Designing a minibinder against bacterial small ribosomal subunit protein uS9

Target sequence: MSEIKTEKKYIETVGRRKTSVARVRLTPSTKSSFKINDKTIEDYFKIAEQRAIVLAAISEMKLEQKFEVTVVVKGGGVNSQAEAIRHAIARALITFDLTLRKDLKKAGYLKRDPRAKERRKFGLKKARKAPQWSKR

Starting binder sequence: HMSEFQITHQRFLAAAQPLLELRDHLEENGQEEAAEMVTLAANDLYDVQEDALDPLEEIDDAEKAAANQ

Folding the sequences together gives this model.
Amino acid sequence: MSEIKTEKKYIETVGRRKTSVARVRLTPSTKSSFKINDKTIEDYFKIAEQRAIVLAAISEMKLEQKFEVTVVVKGGGVNSQAEAIRHAIARALITFDLTLRKDLKKAGYLKRDPRAKERRKFGLKKARKAPQWSKR
Amino acid sequence: HMSEFQITHQRFLAAAQPLLELRDHLEENGQEEAAEMVTLAANDLYDVQEDALDPLEEIDDAEKAAANQ
């Protein structure tokens, strides 16, 4: 589990859509791979449109650099999970190469959930339990 | 020379990384609720980063255009 902890360099980011939260680890590599909650992308997202959402940021940037991508995603529905993952990957790509930010913004992959934007103006409007800090 | 855009980006990355490492540690300990709360905090930090970087990117673009022309 931790045999390569000192040599492994991955970029980790978070993304959100509605109540879906995704954590992505992006590792530059000679091979492309994709795992979501320990499953392949095809095993996790059964619909091709959902898989296209997940892969959009990497494919549209047309990078020669390949990445091994692992994802932990929780909450929300399958479509919002796919969008949360896309959001997290876009953030990871910017961490990898800041010059990609303009293209990712133009594609719309850095846009926050409108509800999260409103939540920040008015504080936390909705939580899974009591306000985000659950005591029970 | 790094622009304010690049510097601010690096500062946000440096602030976010320990949160994500803490989330990983909490998950390894089986503390799933705490890990989720830290993940949401990291997401909020990235949201703030986007707001902070937008105007700085515009300035950086203008400076690069002037320097290249």

Every structure and every verdict on binding here comes from computed prediction, not from measurement.

1. Q: What does D54Y, in the binder's second helix, do to the starting design? A: The predicted effect is strongly negative. D54 forms salt bridges with target R101 and K105, whereas tyrosine only rests against K105, and binder E57 and D61 stop packing against target K102. This basic patch probably needs the negative charge. The starting design remains the incumbent.

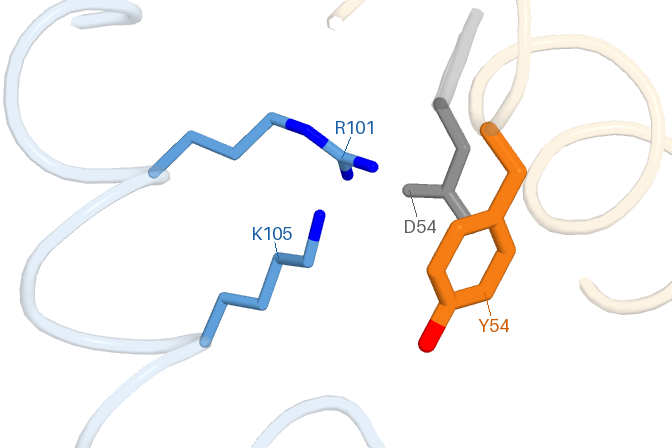
D54Y beside target R101 and K105, with the old side chain gray, the new one orange and target residues blue. These views use one predicted model apiece and draw its polar contacts as dashes; some don't hold up in repeat predictions, and the text doesn't count them.

2. Q: How do H9R, R23Q and L40I fare together? A: Their predicted effect is negative, so they are dropped. Arginine at binder position 9 loses target I94 and sits near the like-charged R101. Binder Q23 replaces a charge conflict with a hydrogen bond to target R23, while I40 loses target R16. The binder also shifts, and its F5 leaves target L98 and R101. No single change can be blamed.

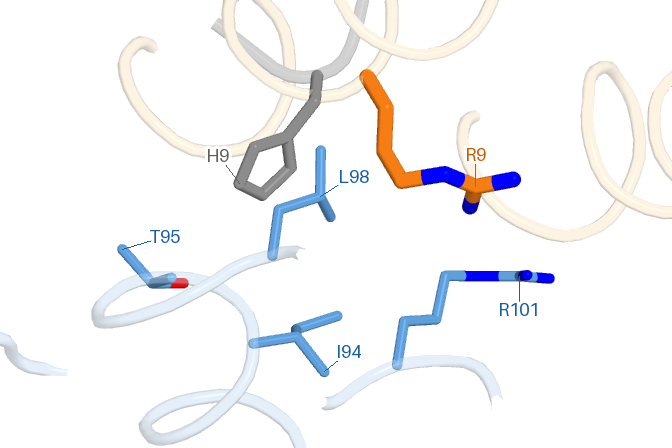
H9R with target I94, T95, L98 and R101.

3. Q: What follows from L13N with D47N? A: A large positive effect is predicted, and this candidate becomes the incumbent. Binder L13 packs against target T95, which N13 only grazes. At position 47, a salt bridge with target R91 becomes a hydrogen bond, and a backbone hydrogen bond to R112 appears. Binder E50 also gains a salt bridge with target R112. This polar network may explain the gain, though neither change is tested alone.

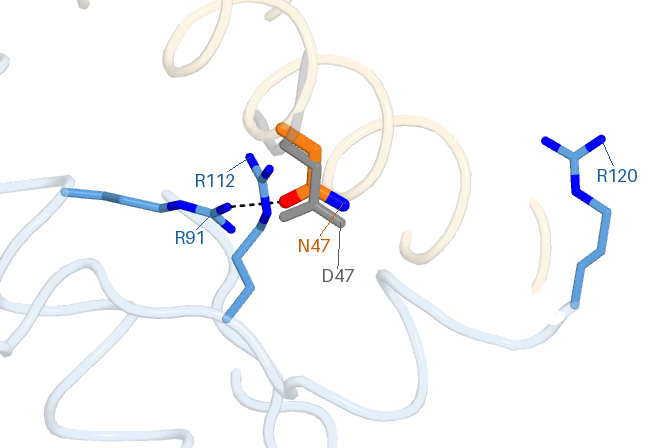
D47N with target R91, R112 and R120.

4. Q: What happens with E50Y, D51W and E57Q? A: The incumbent stays, as the predicted effect is strongly negative. The three acids form salt bridges across target R91, R101, K105 and R112. In their place, Y50 lies against target K105 and L110, W51 hardly reaches R112, and Q57 hydrogen-bonds to R101. Removing so much charge opposite a basic surface is a likely cause.

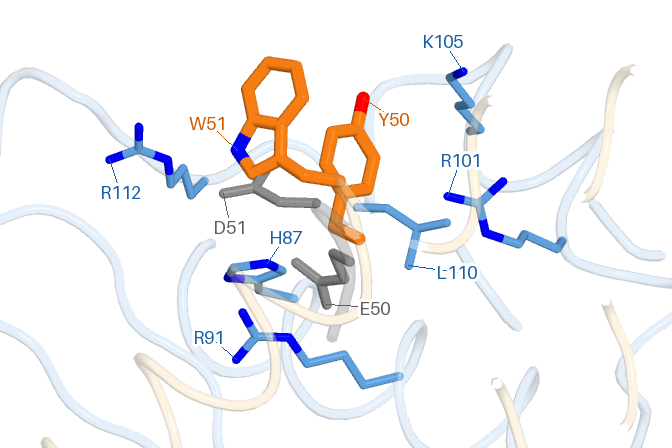
E50Y and D51W with target R91, R101, K105, L110 and R112.

5. Q: What does D54Q do? A: Its predicted effect is strongly negative, and D54 is kept. Glutamine hydrogen-bonds to target K105 but gives up the salt bridges with R101 and K105, and binder E50 loses its bridge to target R112. Since an aromatic ring and a neutral amide both fare badly here, the charge itself appears to matter.

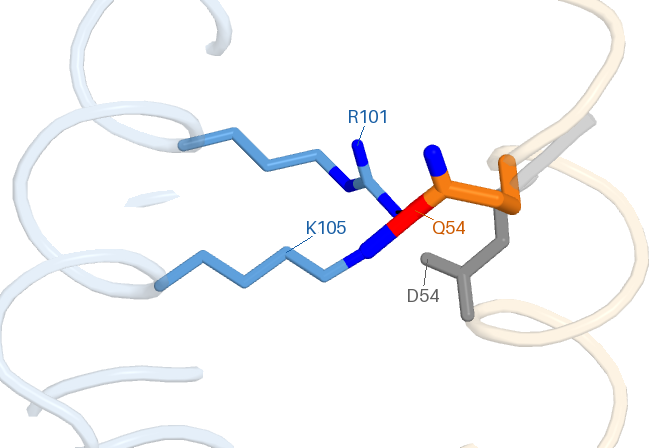
D54Q with target R101 and K105.

6. Q: What comes of Y46F, which removes a hydroxyl group? A: The predicted effect is positive, and F46 joins the incumbent. The hydrogen bond to the backbone of target E12 disappears, but the ring keeps T13 and R91 and now meets V14 too. Packing against this target strand seems to be worth more than that particular bond.

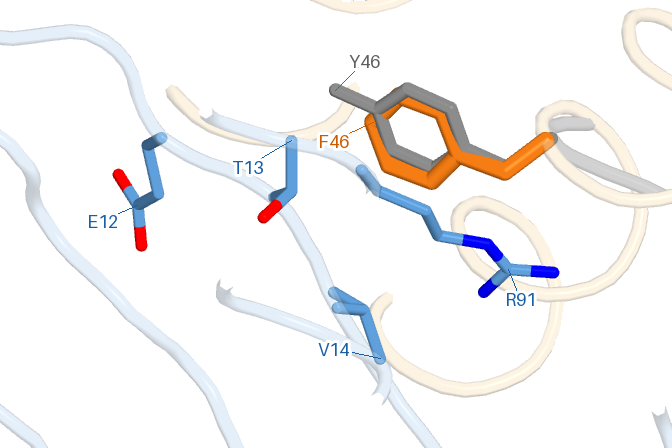
Y46F with target E12, T13, V14 and R91.

7. Q: How does a candidate with F5K, T39D and V48I compare? A: It has a negative predicted effect and is set aside. Binder K5 keeps target L98 but loses R101. Position 39 trades packing against target V14 and R23 for salt bridges with R16 and R23, and binder N43 also leaves V14. Position 48 has no lasting contact either way. The new charge pairs may not repay the lost packing.

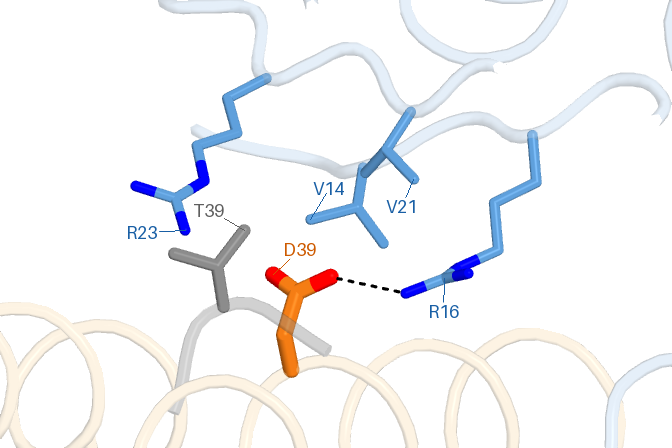
T39D with target V14, R16, V21 and R23.

8. Q: What does shortening an acid through E36D do? A: The predicted effect is neutral, and the incumbent stands. Binder E36 has no stable partner on the target, whereas D36 forms a salt bridge with target K74. Exposed salt bridges compete with water, which may be why this one adds so little.

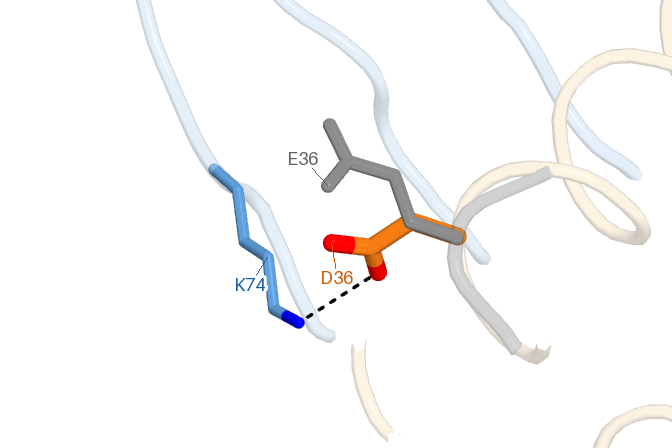
E36D with target K74.

9. Q: What if Q17G and L20F accompany E36D? A: Together they have a positive predicted effect, and all three enter the incumbent. Glycine gives up a marginal contact with target K8, and D36 again pairs with target K74. Binder L20 meets only target E12, while F20 spreads over E12, T13 and V14. As E36D alone is neutral, the broader packing is a plausible cause, although Q17G may contribute.

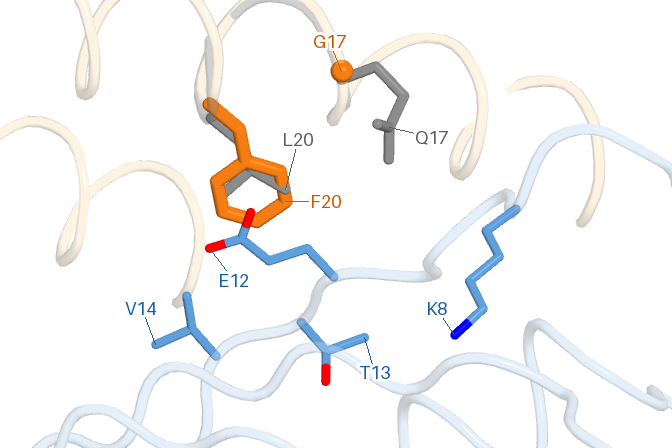
L20F and Q17G with target K8, E12, T13 and V14.

10. Q: Where do N13Y and L53E lead? A: The predicted effect is large and negative, so neither is kept. Binder N13 only brushes target T95, but Y13 lies along I11, E12 and T13 and hydrogen-bonds to the E12 backbone. Position 53 swaps packing against target R101 for a salt bridge with R91. The binder moves, losing its H9 hydrogen bond to target I94 and its R23 salt bridge with target E12. The new contacts seem to cost a better overall placement.

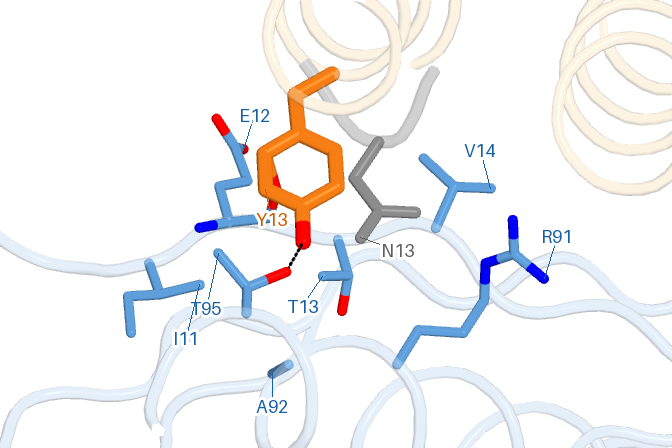
N13Y, with the old binder laid onto the new pose, near target I11, E12, T13 and T95.

11. Q: What is the result of Q6V, E27Q and E50D? A: Predicted binding is about the same, leaving the incumbent in place. Binder position 6 skims target L98 either way, and D50 preserves the salt bridges with target R91 and R112. Binder Q27 loses the bridge to target R23, perhaps offset by a new one between binder E32 and target K74.

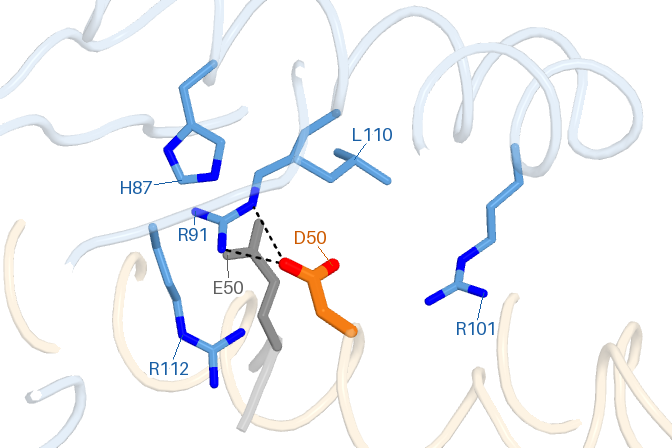
E50D with target R91, R101 and R112.

12. Q: How do R23H, E57I and D61L affect the design? A: They are discarded, with a strongly negative predicted effect. Binder H23 avoids repulsion from target R23 and R25 but loses the salt bridge with E12. Binder I57 still touches target R101 without bridging to it or to K105, and L61 loses the bridge to target K102. Stripping acids from this patch is again a suspect, though the changes are not separated.

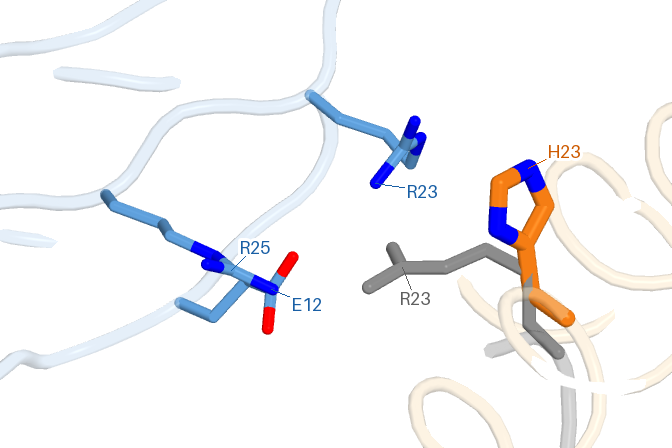
R23H with target E12, R23 and R25.

13. Q: What about E32L with E50F? A: The effect is predicted to be neutral, and the incumbent is retained. Binder L32 loses only a faint contact with target K74. F50 gives up salt bridges with target R91 and R112, keeps the backbone hydrogen bond to R101, and settles against K105 and L110. Aromatic packing can apparently stand in for charge here.

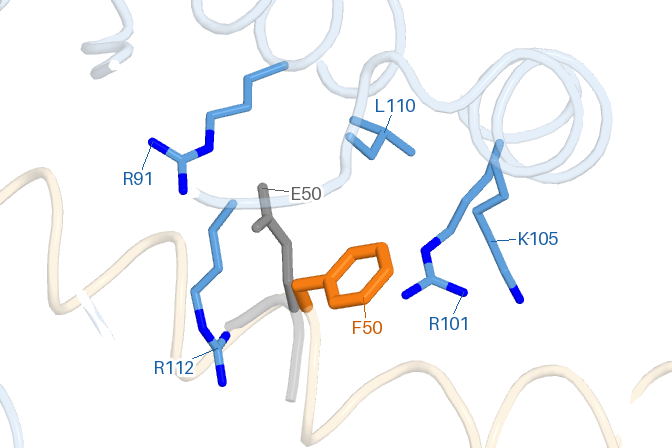
E50F with target R91, R101, K105, L110 and R112.

14. Q: What does the larger side chain of L53W bring? A: A strongly negative effect is predicted, so L53 stays. Leucine rests against target R101, and tryptophan reaches I94 and L110 as well. However, binder H9 loses its packing and hydrogen bond with target I94, and E50 loses its backbone bond to target R101. The bulky ring probably crowds out these neighbors.

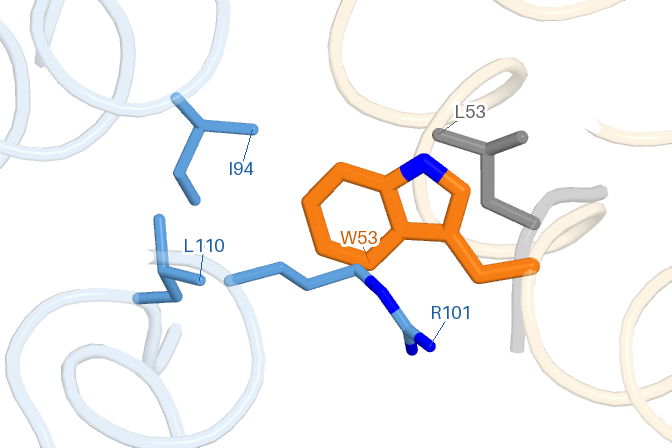
L53W with target I94, R101 and L110.

15. Q: How does F5K fare alongside E50V? A: The pair's predicted effect is strongly negative, and the incumbent holds. Binder K5 again loses target R101. V50 keeps the backbone bond to that residue but offers neither glutamate's salt bridges nor phenylalanine's packing. Both losses may count, since neither change is tested alone.

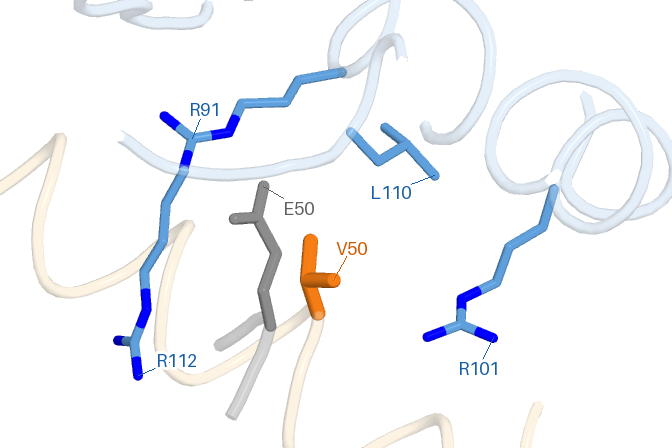
E50V with target R91, R101, L110 and R112.

16. Q: What do Q6M and F46Q do together? A: Their predicted effect is neutral, and they are not adopted. Binder M6 turns a glancing contact with target L98 into packing. Q46 keeps the ring's contacts with target T13 and R91, adds V14 and hydrogen-bonds to its backbone. Position 46 may therefore not require a ring, unless M6 is masking a loss.

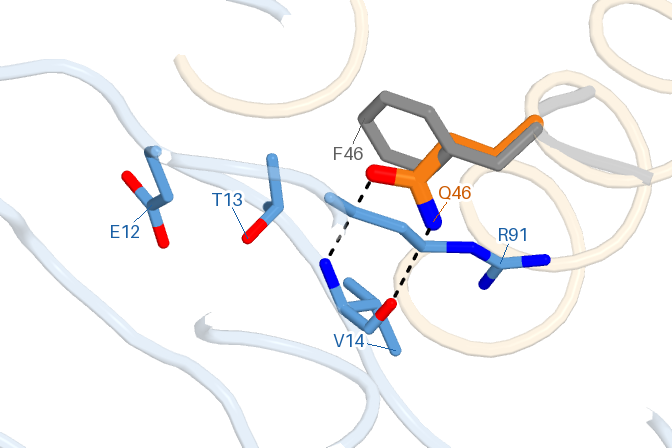
F46Q with target E12, T13, V14 and R91.

The best design overall is candidate 9, which carries L13N, Q17G, L20F, E36D, Y46F and D47N. It is predicted to bind far better than the starting design, with a confidently modelled interface.

Final binder sequence: HMSEFQITHQRFNAAAGPLFELRDHLEENGQEEAADMVTLAANDLFNVQEDALDPLEEIDDAEKAAANQ

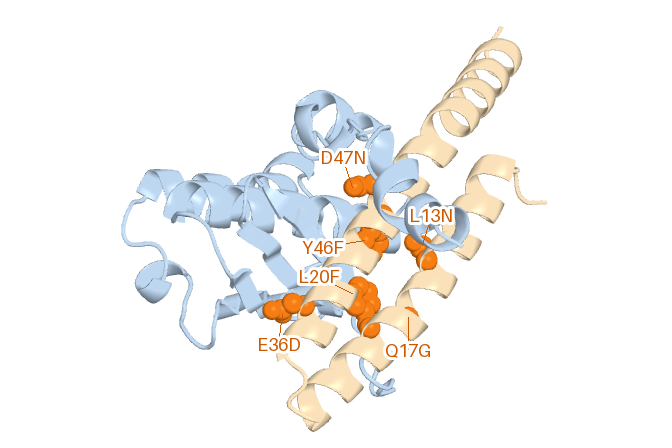
The whole final complex, with the target pale blue, the binder pale orange and side chains that differ from the start as orange spheres.

Against this target, the predictions favor an acidic second helix facing the target's basic residues. The clearest case is binder D54, which pairs with target R101 and K105. Binder E57 shares those partners, while D61 meets target K102 and D51 meets R112, though these three acids are changed only in combinations. Position 50 appears to accept either an acid or a phenylalanine that reaches target K105 and L110. More charge is not always preferred: neutral N47, bonded to target R91 and R112, is favored when introduced with N13.

Along target E12 to V14, the predictions favor broad packing, supplied by phenylalanines at binder positions 20 and 46, with glutamine a possible alternative at 46. Around target I94, L98 and R101, they favor keeping the binder's aromatic F5, hydrogen-bonding H9 and moderately sized L53. They disfavor neutralizing D54, removing several interface acids at once, placing tryptophan at 53, and combinations that put lysine or arginine near target R101 or shift the binder out of its existing contacts.